Q: The target is a phage tail terminator-like protein from Bradyrhizobium: MARQAVIDAVKARLGDVFNGCPVLDQDTTAQGAADGSMYLVLQFPVANERQITIGAPGANLWREEGAFRLVLSVRTGDPLAPATTLIDQARAIFRGKQFAGVTTFAPSPAVQGDPQFVGGTRVELSSAVPYQSDFFA

The starting minibinder is: DPEREEVERLVEEFREAIRQNKPKEAKEVFFKIFDLAKKSDDEDIGGQFFEALNEFVDFLKRNQ

Modelled complex:
């Protein structure tokens, strides 16, 4: 799982520059949107840390490498054009960027997930963003 | 395209490691795919990285 410093940096960047819909994380995803509107979910499914310098204990650079997902949840039956615009905007926020000690690389192309079977009320558009973050320890 | 061919080969190696239930090997190969995705803006490479990520997450859930 990503370090909290990385999670905080990515959330802060979204909060600063993304206004298209509410942004939820693992703790708030169960609430969804009260009115069934679009919302963006931020997930950190994988991370790895490795030492990149050979120095004294407590005096090394480490590299965290991983990916986070941008998952836009949309009501089934609503037009997708606003959603594809918003996921493109969310992806652009992280395309080749450096902020708060995090470097983000090319976001994957957005993919539409299948609607859930029987009673499915949401469609998901998602992209994965590869990142790295160097830290001293 | 040499980079596309390399990512396709790595994805097959990654899937083979998953089929053989080799989590260390799967992780090593996944991060080789990650390294290519990190250096590239090619949409096919990015898409294959996204698929590999989802498969890796599902594999880790099954092997907790």
């Amino acid at each position: 799982m990503a370090r909290q410093a990385v999670i905080d940096a990515v959330k802060a960047r979204l909060g600063d520059v993304f206004n298209g819909c509410p942004v939820l994380d693992q703790d708030t995803t169960a609430q969804g949107a009260a009115d069934g509107s679009m919302y963006l979910v931020l997930q950190f499914p994988v991370a790895n840390e490795r030492q990149i310098t050979i120095g004294a204990p407590g005096a090394n650079l480490w590299r965290e490498e991983g990916a986070f997902r941008l998952v836009l949840s949309v009501r089934t039956g609503d037009p997708l054009a606003p959603a594809t615009t918003l996921i493109d905007q969310a992806r652009a926020i992280f395309r080749g960027k450096q902020f708060a000690g995090v470097t983000t690389f090319a976001p994957s192309p957005a993919v539409q997930g299948d609607p859930q079977f029987v009673g499915g009320t949401r469609v998901e558009l998602s992209s994965a963003v590869p990142y790295q973050s160097d830290f001293f320890a | 395209d040499p980079e596309r061919e390399e990512v396709e080969r790595l994805v097959e190696e990654f899937r083979e490691a998953i089929r053989q239930n080799k989590p260390k090997e799967a992780k090593e190969v996944f991060f080789k795919i990650f390294d290519l995705a990190k250096k590239s803006d090619d949409e096919d490479i990015g898409g294959q990285f996204f698929e590999a990520l989802n498969e890796f997450v599902d594999f880790l859930k099954r092997n907790q």

A: All structures and binding effects here are computed estimates that still need experimental confirmation.

Q: The first step mutates the binder with F34W and D41L. F34, in helix 2, rests on target E65, G66 and P130, while loop residue D41 grazes target A106. Which way does binding move?

A: Predicted binding hardly moves, so the starting design remains the template. W34 adds contact with target F105 and a hydrogen bond to the target G66 backbone. Binder K38 loses its salt bridge to target E65, so gains and losses may cancel.

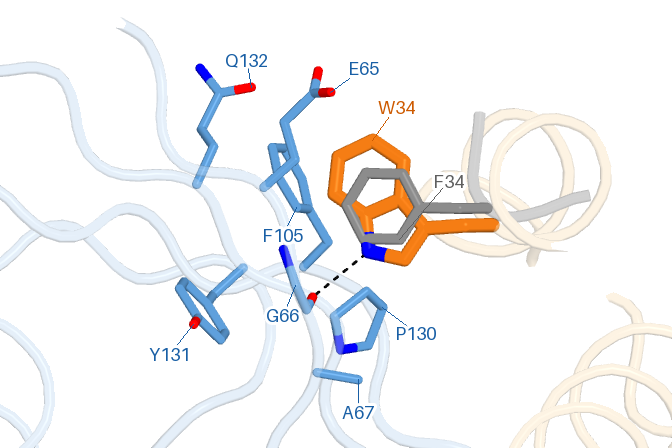
F34W near target E65, G66, F105 and P130, with the old side chain gray, the new one orange and target residues blue. Throughout, dashed lines are the polar contacts of just the one model drawn; some don't hold up in repeat predictions, and the text doesn't count them.

Q: In helix 2, K38 pairs with target E65 and contacts target F105 and Q132. In helix 3, F50 covers target S108, V111 and S126 to A128. Would ordering K38R with F50H give me a better binder?

A: No, an equivalent one is predicted, and the template stays. R38 keeps only the target F105 contact, while H50 leaves target V111 and hydrogen-bonds to target S108. One mutation may offset the other.

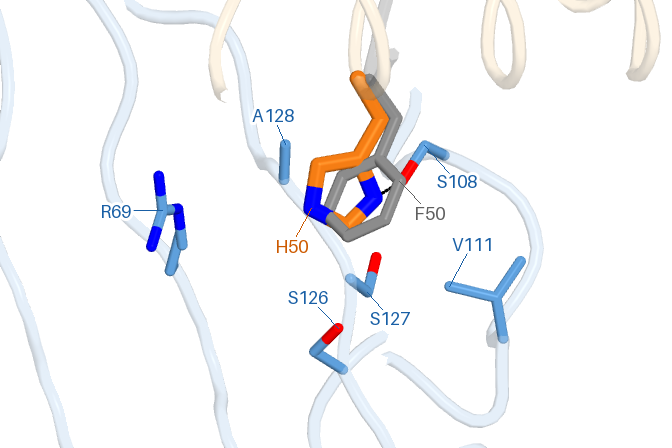
F50H among target S108, V111 and S126 to A128.

Q: E43, in helix 3, touches target P109. True or false: E43D together with that same F50H strengthens binding.

A: True, predicted binding improves, and both enter the template. D43 still touches target P109, and H50 again bonds to target S108. Histidine plausibly suits this serine-rich patch, though neither mutation is tested alone.

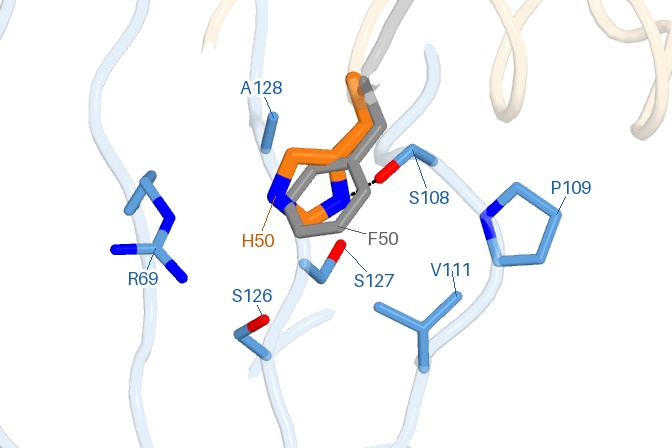
F50H beside target S108, P109 and S126 to A128.

Q: F31, in helix 2, lies against target V46, N48 and E65. Does F31Y lose affinity?

A: No, it is predicted to gain affinity, and is carried forward. Y31 stays against target N48 and E65 and hydrogen-bonds to the backbone of both. The added hydroxyl probably anchors the ring to polar groups available on these strands.

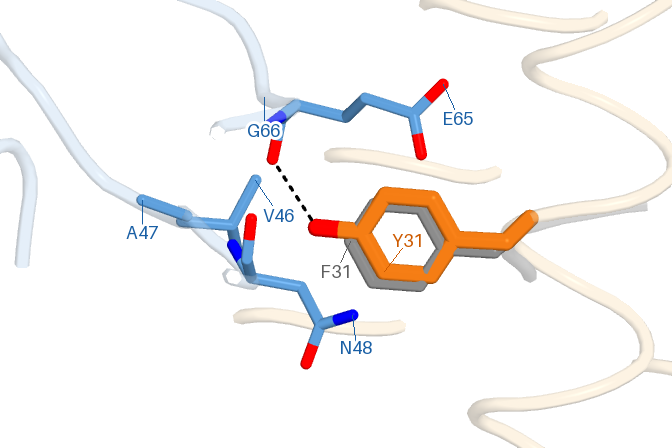
F31Y with target V46, N48 and E65.

Q: D35, in helix 2, sits near the like-charged target E65. In helix 3, F49 contacts target A67 and P130, and L53 contacts target P45, V46, A67 and R69. Is D35Y with F49I and L53W affinity-enhancing, affinity-reducing or neutral?

A: Strongly affinity-reducing in the prediction, so the template holds. No reliable bound arrangement emerges, leaving no contacts to interpret. Reshaping two central hydrophobic residues may spoil the fit, but no single mutation can be blamed.

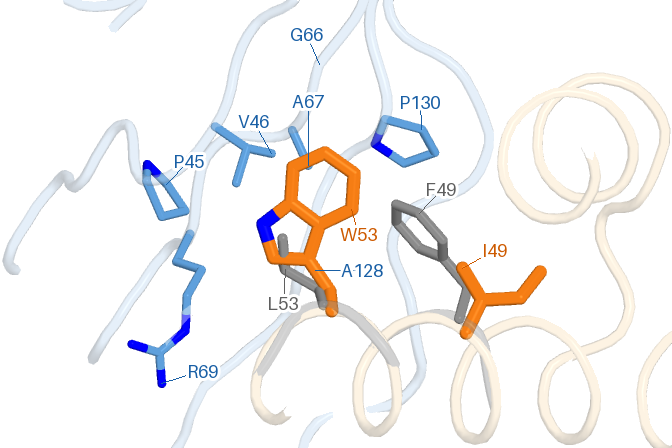
L53W and F49I laid onto the template's pose, near target V46, A67 and P130.

Q: E12, in helix 1, has no lasting target contact, and N54, in helix 3, only brushes target R69. How does binding change with E12A and N54D?

A: No real change is predicted, and neither is kept. A12 stays out of the interface. D54 forms a salt bridge with target R69, but binder L53 loses contact with that arginine, perhaps cancelling the benefit.

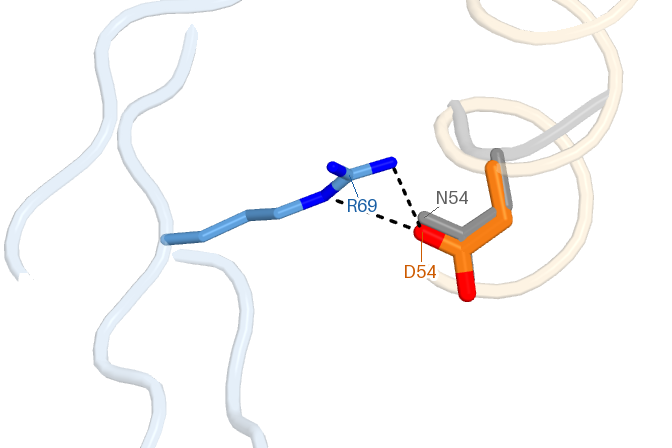
N54D next to target R69.

Q: Along helix 3, G47 skims target S108 and P109, F56 meets target V46, and V57 meets target P45. Would G47L, F56Y and V57S make a better binder?

A: Yes, a better one is predicted, and it becomes the template. L47 rests on target P109, Y56 keeps target V46, and S57 makes only faint contact. Binder F49 also gains target A128, and binder N54 bonds to target R69, while H50 lies less snugly on target S108. Leucine against proline may add useful hydrophobic contact, but the credit cannot be divided.

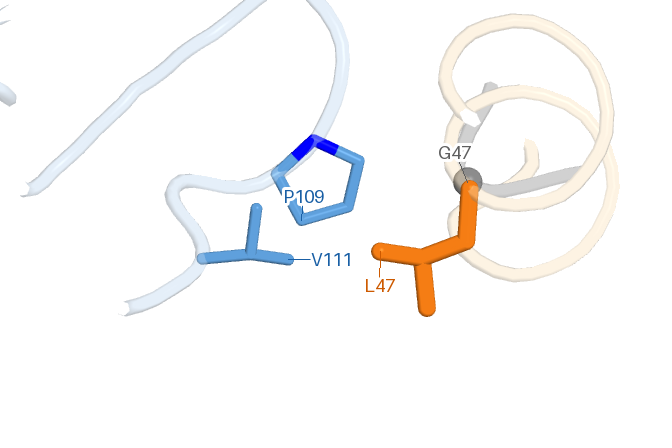
G47L by target P109 and V111.

Q: L60, in helix 3, scarcely reaches target V46. True or false: L60V strengthens binding.

A: False; modelled binding is essentially unchanged, and the template keeps leucine. V60 has no persistent target contact, suggesting this position is peripheral.

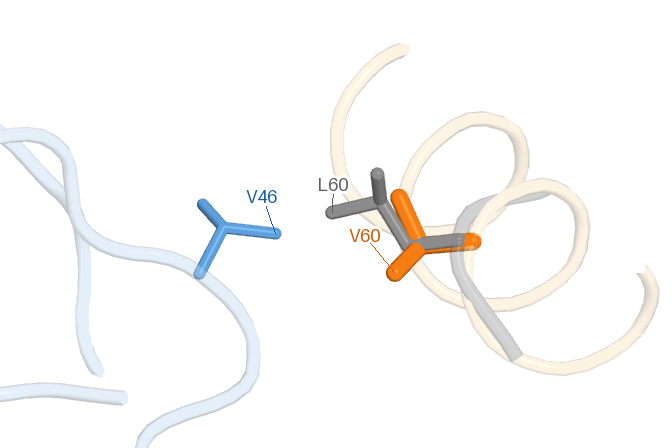
L60V and target V46.

Q: Binder H50 now hydrogen-bonds to target R69 and S108 and lies over target S126 to A128. Does H50N lose affinity?

A: Yes, predicted affinity falls, so histidine stays. N50 still bonds to target S108 and touches target A128, but loses target R69, S126 and S127. The smaller amide apparently cannot span this patch as the ring does.

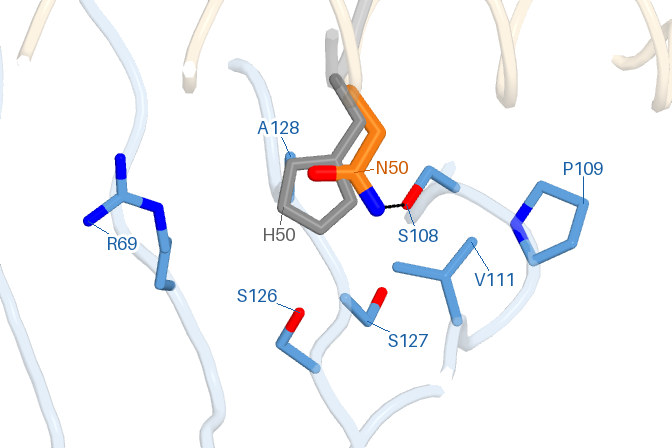
H50N amid target R69, S108 and S126 to A128.

Q: Binder F49 sits on target A67, A128 and P130. How would you classify F49Y?

A: As sharply affinity-reducing in the prediction, so it is dropped. Y49 keeps target A67 and P130 but loses target A128. Its hydroxyl probably finds neither room nor a hydrogen-bond partner on this nonpolar patch, unlike that of binder Y31.

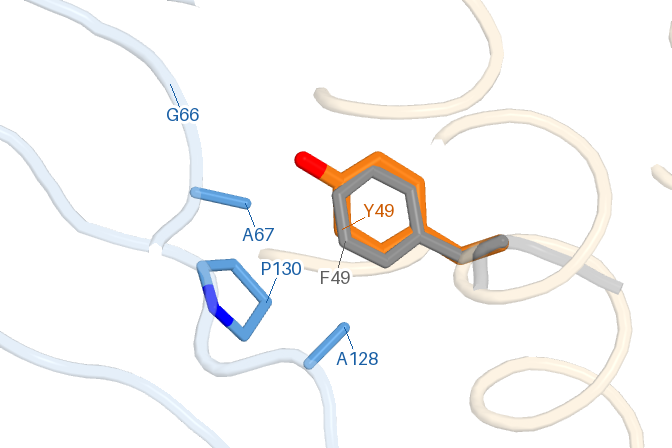
F49Y against target A67, A128 and P130.

Q: Binder L47 leans on target P109. In which direction does L47N shift binding?

A: In neither, by the prediction, and L47 remains. N47 also contacts target P109, which suggests that a hydrophobic side chain is not essential here.

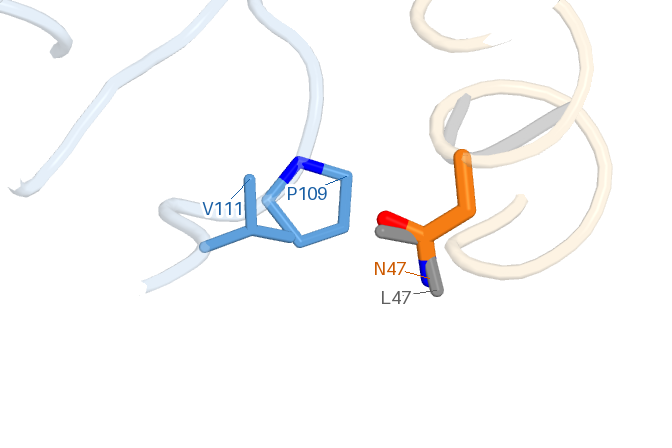
L47N near target P109 and V111.

Q: Binder L53 nestles among target P45, V46, A67 and R69. Would ordering L53Y get me a better binder?

A: No, a worse one is expected, so the template stands. Y53 adds target A128 and a hydrogen bond to the target A67 backbone. However, binder F49 loses target A128, and binder H50 loses its bond to target R69. The larger ring seems to gain contacts at its neighbours' expense.

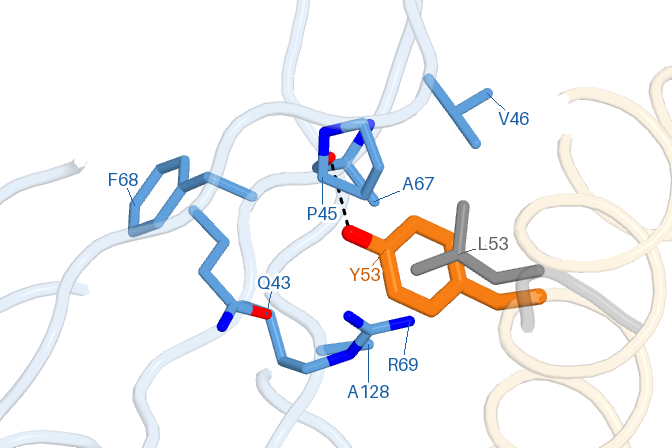
L53Y among target P45, V46, A67, R69 and A128.

Q: Binder Y31 bonds to the backbone of target N48 and E65. In helix 3, G46 grazes target S108 and P109, and F49 covers target A67, A128 and P130. True or false: combining Y31I, G46T and F49W strengthens binding.

A: False; predicted binding gets much weaker, and none is kept. T46 meets target S108 and W49 adds target V129, but I31 hardly reaches target N48. Binder K27 and H50 lose hydrogen bonds, and binder F30 leaves target V46. Losing the tyrosine anchor and crowding position 49 could both contribute.

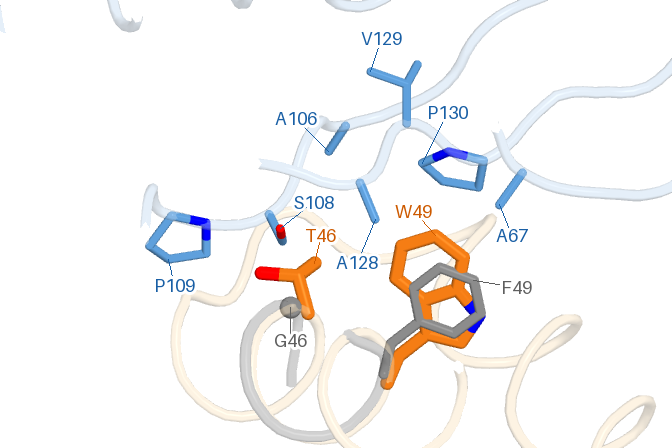
F49W and G46T with target A67, S108, V129 and P130.

Q: Besides Y31's backbone bonds, the template has K38 paired with target E65 and N54 bonded to target R69. Does a variant with Y31D, K38R and N54D lose affinity?

A: Yes, computed affinity drops, and the template is unchanged. D54 forms a salt bridge with target R69, but R38 retains only target F105, and D31 merely brushes target N48. Binder K27 and F30 also lose interactions. K38R and N54D each appeared in neutral variants, so Y31D is the likeliest cause, though it is not isolated.

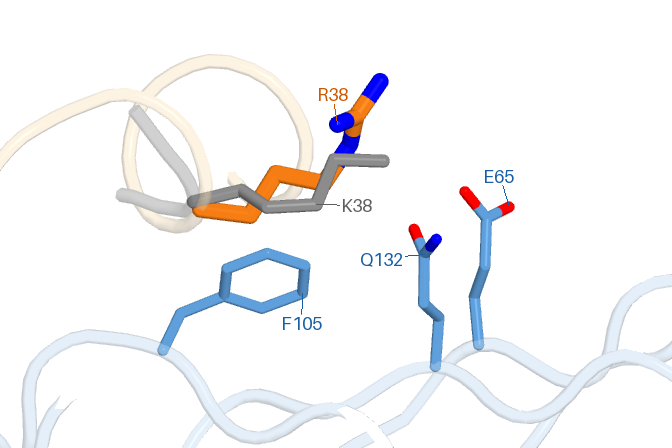
K38R beside target E65, F105 and Q132.

Q: Binder G46 skims target S108 and P109, and L53 fits against target P45, V46, A67 and R69. How does G46H with L53W classify?

A: As strongly affinity-reducing in the model, so both are discarded. H46 contacts target A106 and S108, and W53 adds target F68 and A128. As with L53Y, binder F49 loses target A128 and H50 loses target R69. That points to excess bulk at position 53, though H46 may contribute.

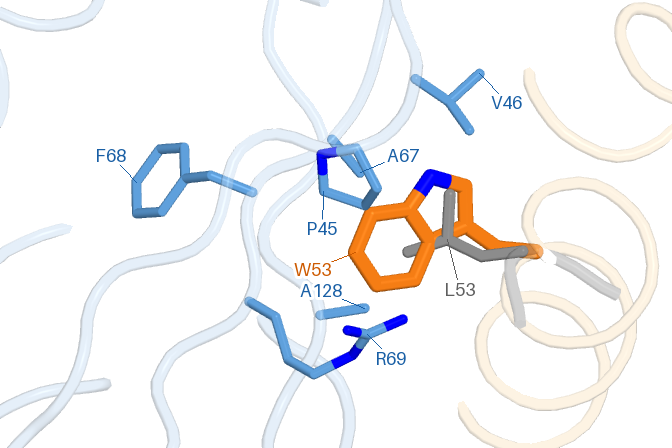
L53W among target V46, A67, F68, R69 and A128.

Q: Binder F34 rests on target E65, G66 and P130, while D43 and L47 touch target P109. Which way does binding go with F34Y, D43G and L47K?

A: Predicted binding deteriorates greatly, and the template is retained. The binder adopts a different pose, with Y34 against target L24 and T28 and hydrogen-bonded to target T28 and the D25 backbone. G43 and K47 make no stable contact. With the whole pose changed, these contacts do not reveal which mutation is responsible.

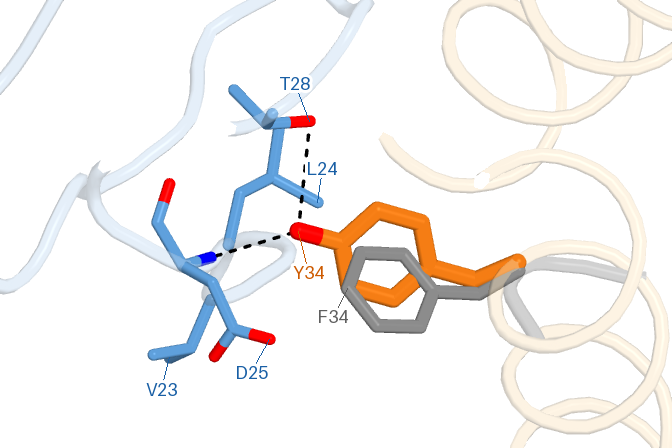
F34Y near target L24, D25 and T28, with the template laid onto the new pose.

Q: Which design is best overall?

A: The one carrying F31Y, E43D, G47L, F50H, F56Y and V57S. It is predicted to bind far better than the start, with a confidently modelled interface: DPEREEVERLVEEFREAIRQNKPKEAKEVFYKIFDLAKKSDDDDIGLQFHEALNEYSDFLKRNQ

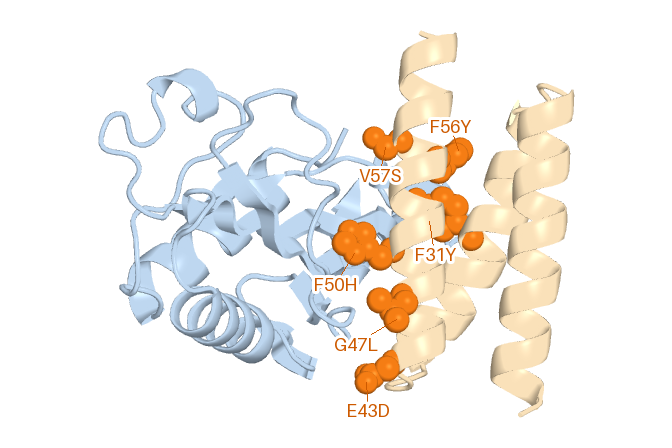
The final complex, with the target pale blue, the binder pale orange and side chains that differ from the start as orange spheres.

Q: What does this target want from a binder?

A: The predictions favor helices 2 and 3 lying across the target's strands, with a closely fitted hydrophobic centre. That means phenylalanine at binder position 49, on target A67, A128 and P130, and leucine at 53, by target P45 and V46. Around them, they favor rings that can hydrogen-bond: tyrosine at 31 for the backbone of target N48 and E65, and histidine at 50 for target R69 and S108.

Binder K27, F30, F34, K38, N54 and Y56 supply supporting contacts, while positions 47 and 60 tolerate some change. The predictions argue against a hydroxyl at 49, larger rings at 53, and smaller side chains at 50 or, probably, 31. Extra contacts appear to help little when they displace those of neighbouring residues.